The target was a carboxypeptidase regulatory-like domain-containing protein from Rubinisphaera brasiliensis.

Target sequence: MRVSIAAVLTAFSLFLTGCGGGGDTPDLGKVYGKVTIDGNPAASVLVTYTPAAGGRQSIGETGPDGSYQLVYSSDNMGAIIGEHNVTISSIVELDPESADTMNPGSSVPKEYLDVTKTVTVDAGSNEIDLTYP

Starting minibinder sequence: SLKIMIKKFKRYLKFIVKNPPKNPSIKKSILKRLNFYADDFLENPEKVKKLVDKEEIKIALKYAKKLKSKIKPKIEKLLESLLQ

In silico complex, binder last:
């Protein structure tokens, strides 16, 4: 309980938030939605948001009902505010018991692997559904 | 969590090198996940160093050197920084 006194009140929130403000996190918007492929909710799909202006990608994995939420980093949800190019791909999970075994997931049809959608992420929460075709 | 991402990173890196999937959608997915983890770890390698065993990172680097992908230099850079 001592020492971090040095954390002094003025810098207090900075230390609690970032543990030393080494990297700057850009402004993020939270993103969630559903992926539909050929009229059906698409489970086990990796959704990748790539900011058009550059910066870190965000990813989300769809659940059984096709819903996803974007992760920006281990510490932050969402995606950089601005325009993004969005792509999808198939996921399989590695079986924790059989190190080299994969559990199959949804198969994204080849014609949709090359499809890039452009979306805009705003501050706050964004519901963005992705439909293929 | 960071520990889960580190565990998945090591497993997917080994898997993509030893058992490269023929399905391009699955291969693309694994490489995008590896790239995402690497970007996250590169934001604060010191935080990651506290959670890894250096011998395991040396093994991971051996797999990274065999990686056939555009992300290979980034993965190598990350793993080398974790050994510093």
């Amino acid at each position: 309980m001592r020492v971090s006194i040095a954390a002094v009140l003025t810098a207090f929130s900075l230390f609690l938030t970032g543990c030393g403000g080494g990297g700057d996190t850009p402004d993020l918007g939270k993103v969630y939605g559903k992926v539909t492929i050929d009229g059906n909710p698409a489970a086990s799909v990796l959704v990748t948001y790539t900011p058009a202006a550059g910066g870190r990608q965000s990813i989300g994995e769809t659940g059984p009902d096709g819903s996803y939420q974007l992760v920006y980093s281990s510490d932050n949800m969402g995606a950089i505010i601005g325009e993004h190019n969005v792509t999808i791909s198939s996921i399989v999970e590695l079986d924790p018991e059989s190190a080299d075994t994969m559990n199959p997931g949804s198969s994204v049809p080849k014609e949709y692997l090359d499809v890039t959608k452009t979306v805009t992420v705003d501050a706050g929460s964004n519901e963005i559904d992705l439909t293929y075709p | 969590s960071l520990k889960i991402m580190i565990k998945k990173f090591k497993r997917y890196l080994k898997f993509i090198v030893k058992n490269p999937p023929k399905n391009p959608s699955i291969k693309k997915s694994i490489l995008k996940r590896l790239n995402f983890y690497a970007d996250d770890f590169l934001e604060n390698p010191e935080k990651v160093k506290k959670l890894v065993d250096k011998e395991e990172i040396k093994i991971a680097l051996k797999y990274a050197k065999k990686l056939k992908s555009k992300i290979k230099p980034k993965i190598e850079k990350l793993l080398e920084s974790l050994l510093q």

All structures and binding effects described here came from computation, not from measurement.

The binder was first altered by Met5→Leu + Asp40→Ser, and its predicted grip on the target was greatly loosened. In the parent, Met5 on helix 1 and Asp40 on helix 2 both lay against target Ser74. Asp40 also hydrogen-bonded to that serine and formed a salt bridge with target Arg56. The variant could not be placed reliably. Loss of the carboxylate was a plausible cause, although neither change was tested alone.

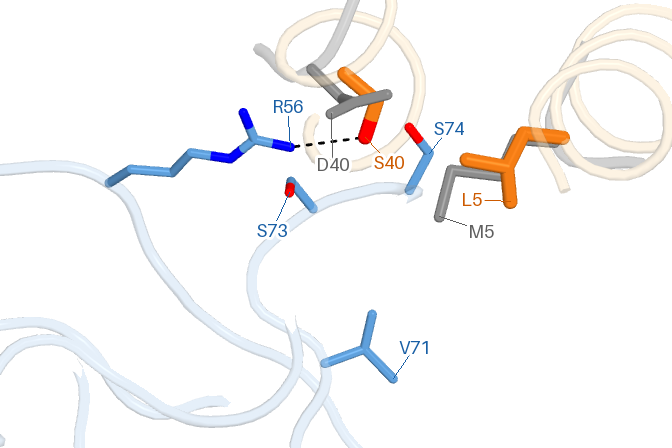
Asp40→Ser + Met5→Leu, with old side chains in gray, new ones in orange, and target Arg56, Val71, Ser73 and Ser74 in blue. Throughout, dashed lines are the polar contacts of just the one model drawn; the description keeps to bonds found in a majority of the models.

Judged against the parent, Met5→Leu + Phe36→Met conferred much weaker predicted binding. Phe36, on binder helix 2, had rested on target Ile59, Val71 and Tyr72, and no dependable bound arrangement emerged for the variant. Flexible methionine may have covered this hydrophobic patch less well than a flat ring, but Leu5 could also have contributed.

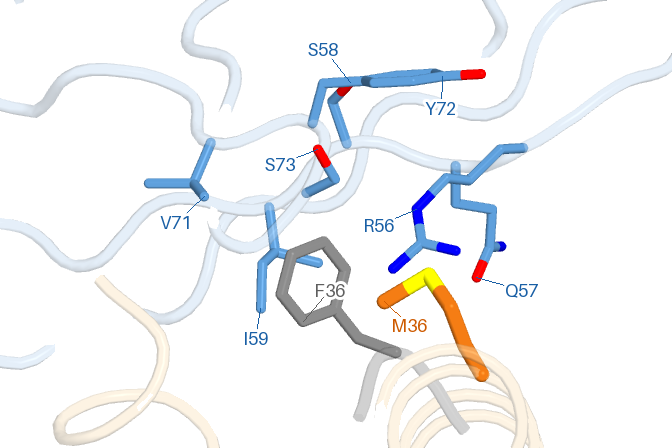
Phe36→Met beside target Ile59, Val71 and Tyr72.

For Leu2→Phe + Glu43→Asp, the computed effect on binding was negligible. Phe2 on binder helix 1 touched target Ser74 as leucine had. Asp43 on helix 2 formed a salt bridge with target Arg56, which glutamate had only grazed. The added pairing brought no evident benefit, and the parent was retained.

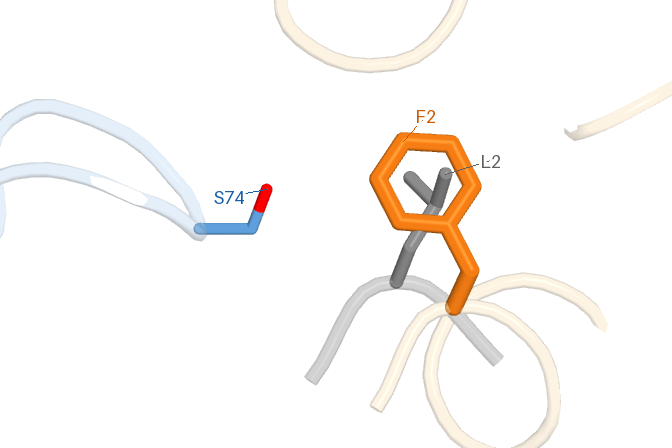
Leu2→Phe beside target Ser74.

Ile26→Val + Phe36→Tyr in the binder was expected to lower affinity. Val26 on helix 2 kept the contact with target Val92 and added target Met102. Tyr36 stayed on the hydrophobic patch and hydrogen-bonded to the backbone of target Ser73, while binder Asp40 lost its packing against target Ser74. The hydroxyl may have disturbed its neighbors, but the contacts did not clearly explain the decline.

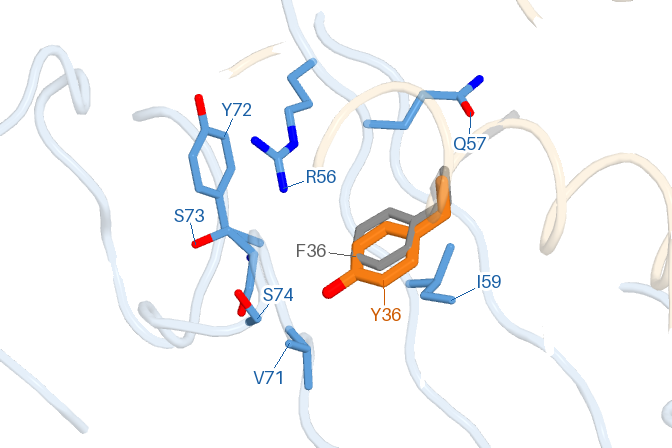
Phe36→Tyr with target Ile59, Val71, Tyr72, Ser73 and Ser74.

Once Ser81→Glu was in the sequence, predicted affinity was essentially unchanged. This position on binder helix 5 made no stable contact with the target as either residue, so the added charge had no obvious partner. The change was not kept.

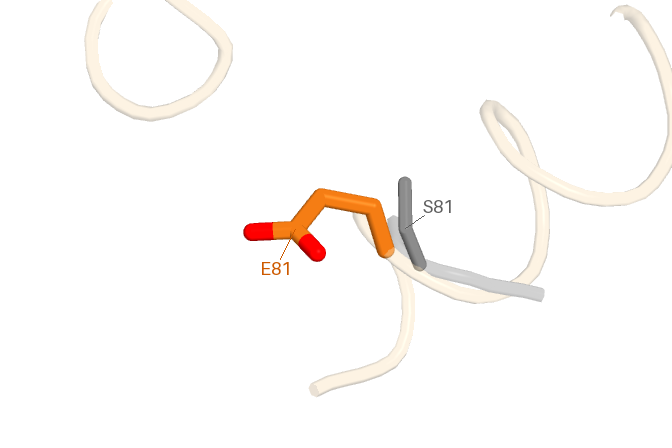
Ser81→Glu, with no target residue near enough to be drawn.

When Phe15→Ile was applied, modelled binding persisted at about the parent's level. The ring on binder helix 1 had contacted target Leu94, Asp100 and Met102, whereas the smaller isoleucine only brushed Leu94. Binder Ile26 gained a contact with target Pro104. The ring therefore appeared dispensable, though the parent was retained.

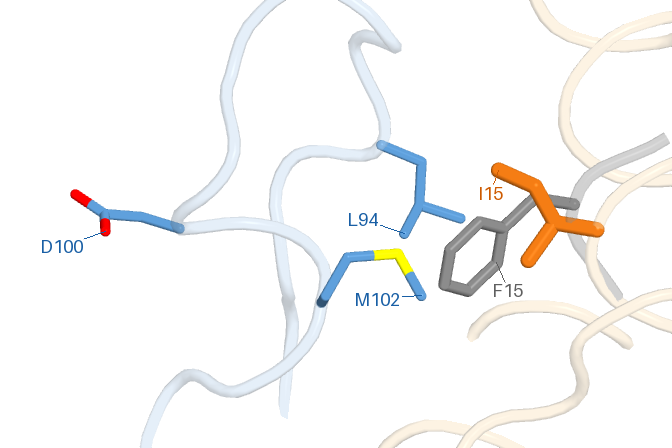
Phe15→Ile with target Leu94, Asp100 and Met102.

The binder was next altered by Phe36→Ile, which sharply loosened its predicted grip. No trustworthy placement was found once the ring over target Ile59, Val71 and Tyr72 was gone. This single change isolated position 36 and suggested that hydrophobicity was not sufficient there: a shorter, β-branched side chain probably lacked the reach and flat face of phenylalanine.

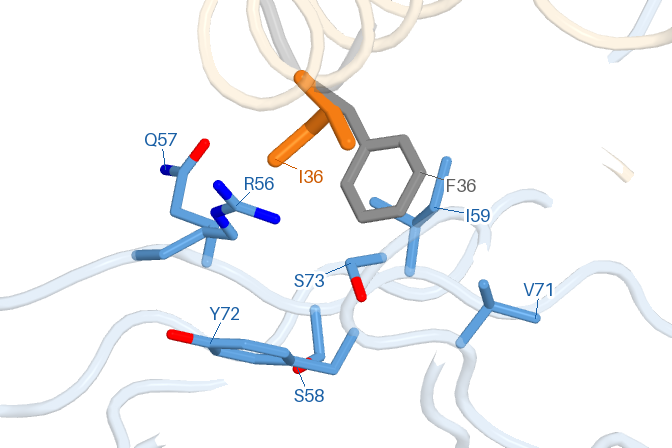
Phe36→Ile beside target Ile59, Val71 and Tyr72.

Relative to the parent, Arg11→His + Ser25→Asp conferred no appreciable change in predicted binding and was set aside. His11 on helix 1 still lay against target Leu94 but lost arginine's hydrogen bond to the backbone of target Asp95. Asp25, early in helix 2, kept contact with target Leu113 but gave up the hydrogen bonds to target Ser90. These polar contacts seemed inessential in this parent.

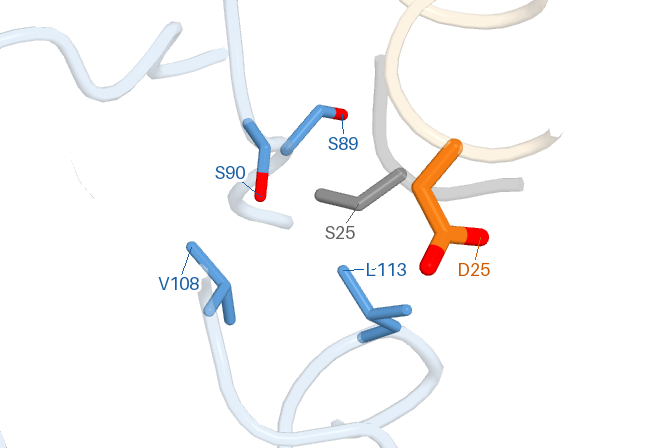
Ser25→Asp with target Ser89, Ser90, Val108 and Leu113.

For Ser29→Lys + Asp40→Asn, the computed effect was strongly unfavorable, and the binder had no reliable position on the target. On helix 2, Ser29 had hydrogen-bonded to the backbone of target Ser90, a close approach that may have left little room for lysine. Neutral Asn40 could not reproduce the salt bridge to target Arg56. Either change could have been responsible.

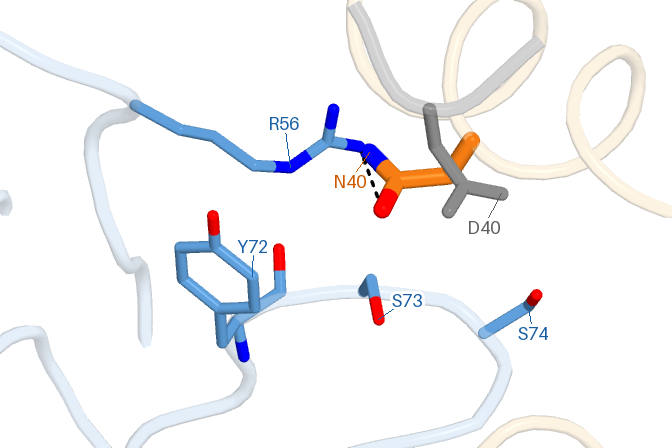
Asp40→Asn with target Arg56, Tyr72, Ser73 and Ser74.

Phe15→Ile + Asn23→Asp was expected to raise affinity, and this design became the parent. Ile15 packed against target Leu94 without reaching target Asp100 or Met102. In the binder loop before helix 2, Asn23 had skimmed target Ser107, while Asp23 had no steady partner. Binder Ser29 gained a hydrogen bond to target Ser89, but binder Arg11, Tyr12 and Arg33 lost polar contacts. Because Ile15 alone had been neutral, the gain probably depended on Asp23, by itself or in combination, although the contacts did not show why.

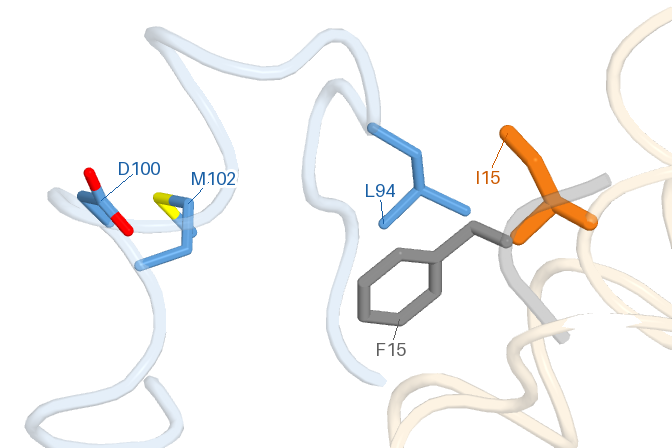
Phe15→Ile beside target Leu94, Asp100 and Met102.

With Asp40→Glu in the sequence, predicted affinity was higher, and the change was carried forward. Glu40 preserved the salt bridge to target Arg56 and the hydrogen bonds to the side chain and backbone of target Ser74, losing only the packing against target Ser73. Since no new partner appeared, the extra methylene may have let the carboxylate reach the same groups with better geometry.

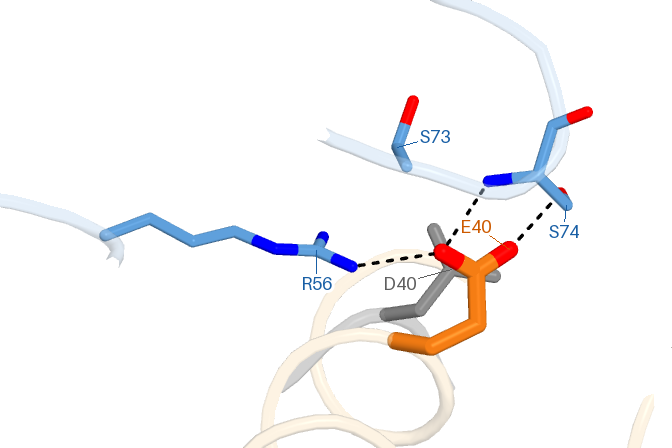
Asp40→Glu with target Arg56, Ser73 and Ser74.

When Pro24→Arg + Phe36→Leu was applied, modelled binding weakened severely, leaving no credible bound arrangement. Pro24, at the start of binder helix 2, had lain against target Lys110 and Leu113, so arginine may have brought like charges together. Leu36 again removed the ring from the target's hydrophobic patch. The two effects could not be separated.

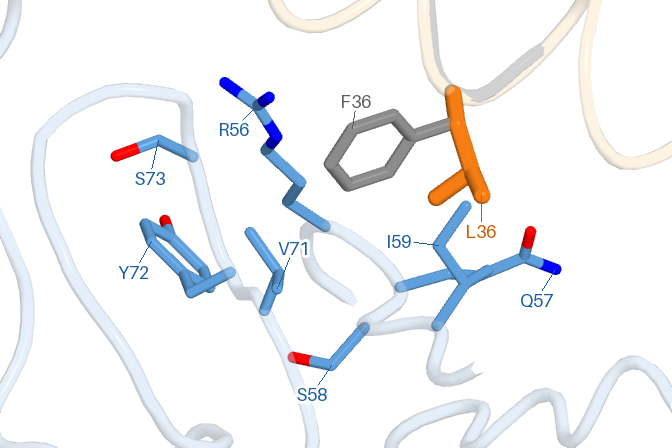
Phe36→Leu, laid onto the earlier design's pose, with target Ile59, Val71 and Tyr72.

The binder was then altered by Ser25→Glu + Glu40→Asp, and its predicted hold was far looser. Asp40 resumed its earlier contacts, while Glu25 lost the hydrogen bonds to target Ser90. The binder shifted, and its Lys28 came away from target Ser89 and Leu113. Reverting position 40 probably explained part of the loss. As aspartate had been tolerated at 25, any further penalty may have reflected glutamate's length more than its charge.

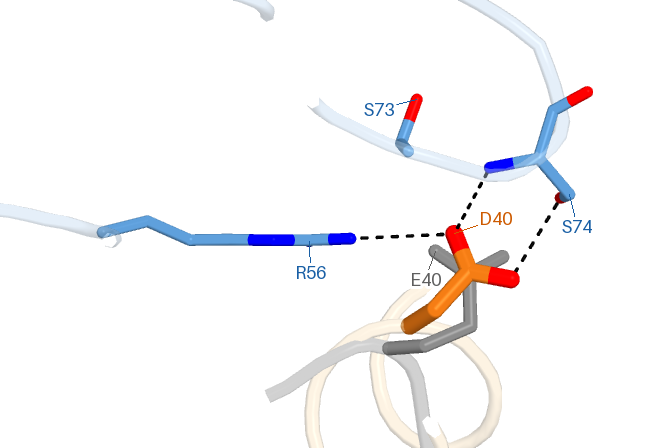
Glu40→Asp with target Arg56, Ser73 and Ser74.

Compared with the parent, Tyr12→Arg + Glu43→Met conferred diminished predicted binding. On binder helix 1, position 12 traded packing against target Leu94 for a salt bridge with target Glu93. Met43 still touched target Arg56 but lacked the salt bridge that Glu43 made in this parent. The new ion pair apparently did not compensate for what was lost at one or both positions.

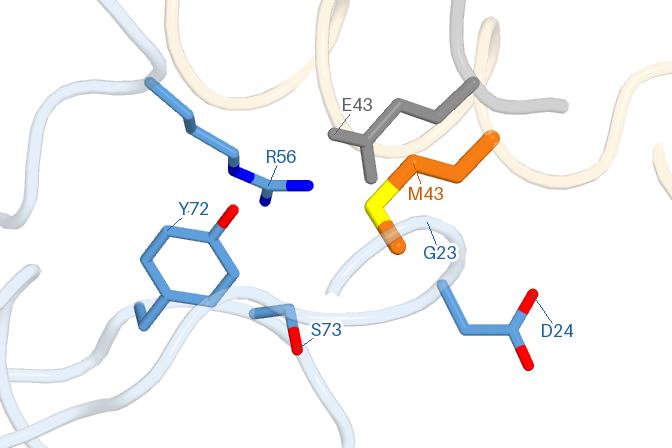
Glu43→Met with target Arg56, Tyr72 and Ser73.

The computed effect of Ser25→Phe + Phe36→Val was highly unfavorable, and the complex could not be modelled with confidence. A bulky ring replaced the small hydrogen-bonding partner of target Ser90, while a short branched side chain replaced the ring on target Ile59, Val71 and Tyr72. Crowding at the first site and a cavity at the second were both plausible.

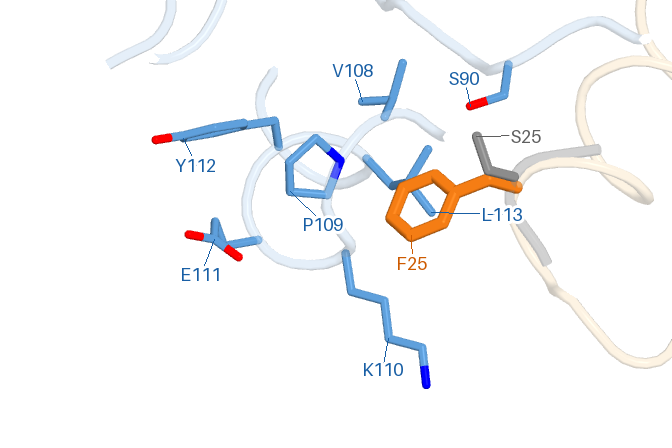
Ser25→Phe, laid onto the earlier design's pose, with target Ser90, Val108, Lys110 and Leu113.

Lys28→Leu + Phe36→Val was expected to lower affinity greatly, and no reliable placement was obtained. Lys28 on binder helix 2 had lain along target Ser89 and hydrogen-bonded to the backbone of target Leu113, which a leucine side chain cannot do. Given the result with isoleucine at 36, however, valine alone might have sufficed to cause the loss.

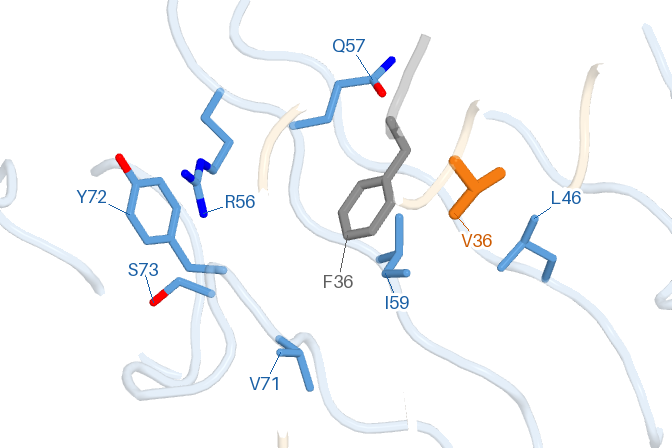
Phe36→Val with target Leu46, Ile59, Val71 and Tyr72.

Once Lys32→Glu + Pro45→Ile was in the sequence, predicted affinity was higher, and the design became the parent. In the middle of binder helix 2, Lys32 had merely packed against target Leu46 and Thr48, whereas Glu32 hydrogen-bonded to target Thr48 and Ser89, whose hydroxyls suit a carboxylate. Binder Ser29 went from hydrogen bonding with that serine to packing against it. Position 45 on helix 3 had no stable target contact before or after, so Glu32 was the likelier contributor, though it was not isolated.

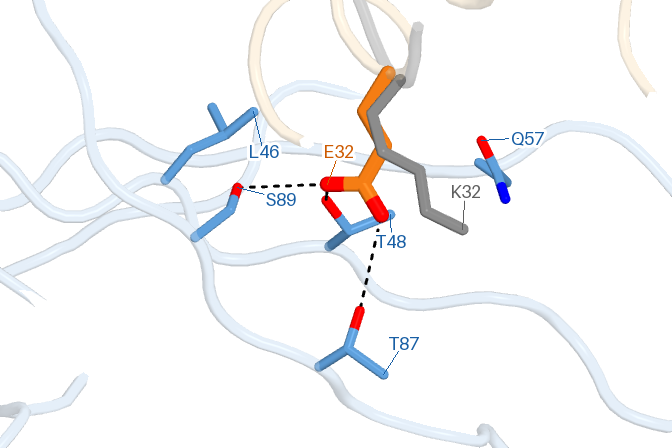
Lys32→Glu with target Leu46, Thr48 and Ser89.

When Ser81→Glu was applied to this parent, modelled binding stayed about the same, and the change was dropped. The helix 5 position again had no steady target partner. A hydrogen bond present in the parent between binder Asp23 and target Ser106 disappeared at no evident cost.

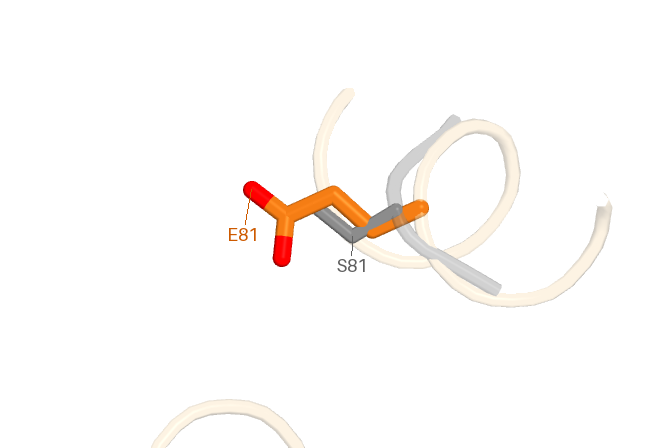
Ser81→Glu, with no target residue within drawing distance.

The binder was altered by Arg11→Pro + Tyr12→Asp, and its predicted grip was greatly loosened. Arg11 had packed against target Pro96, and Tyr12 had lightly touched target Val92, Glu93 and Leu94. Neither replacement held a stable contact. The loss seemed large for such modest interactions, so proline may have distorted helix 1, or aspartate may have been repelled by target Glu93.

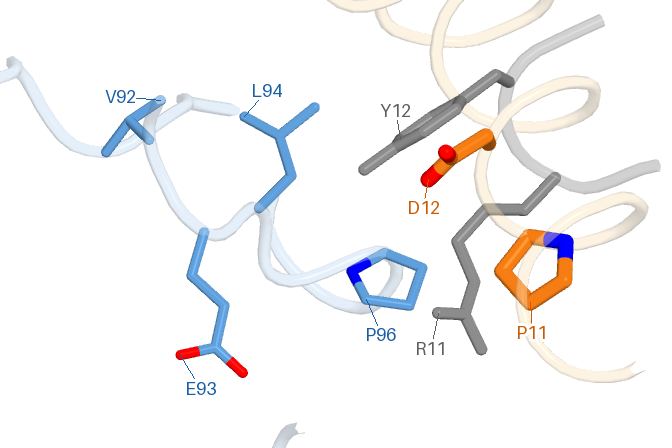
Arg11→Pro + Tyr12→Asp with target Val92, Glu93, Leu94 and Pro96.

The best design overall carried Phe15→Ile + Asn23→Asp + Lys32→Glu + Asp40→Glu + Pro45→Ile. It was predicted to bind far better than the starting design, and its interface was modelled with confidence.

Final sequence: SLKIMIKKFKRYLKIIVKNPPKDPSIKKSILERLNFYADEFLENIEKVKKLVDKEEIKIALKYAKKLKSKIKPKIEKLLESLLQ

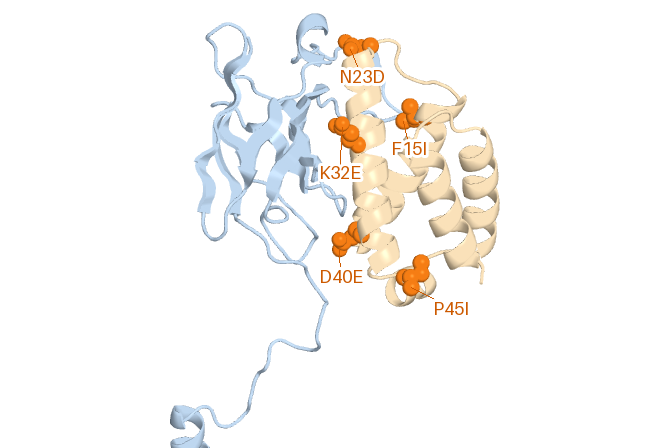
The whole final complex, with the target in pale blue, the binder in pale orange and side chains that differ from the start as orange spheres.

The predictions favored a binder that laid helix 2 across the target, with Phe36 on target Ile59, Val71 and Tyr72. Every design with an aliphatic residue there fared far worse, although only isoleucine was tested alone, and the design with tyrosine also declined. On either side of this ring, acidic side chains were favored: Glu40, in preference to aspartate, for target Arg56 and Ser74, and probably Glu32 for target Thr48 and Ser89 and an acid at 43 for target Arg56.

Near target Ser90, the predictions favored small polar residues at binder positions 25 and 29, though larger ones were tried only alongside other changes. The best design also kept Lys28 against target Leu113 and Arg33 paired with target Glu61. Outside helix 2, position 15 needed no ring to meet target Leu94, and isoleucine there was favored together with Asp23 in the loop, while positions 2 and 81 appeared tolerant. The predictions argued against replacing Phe36, neutralizing position 40, placing long or bulky side chains at 25 or 29, and introducing Pro11 with Asp12 into helix 1.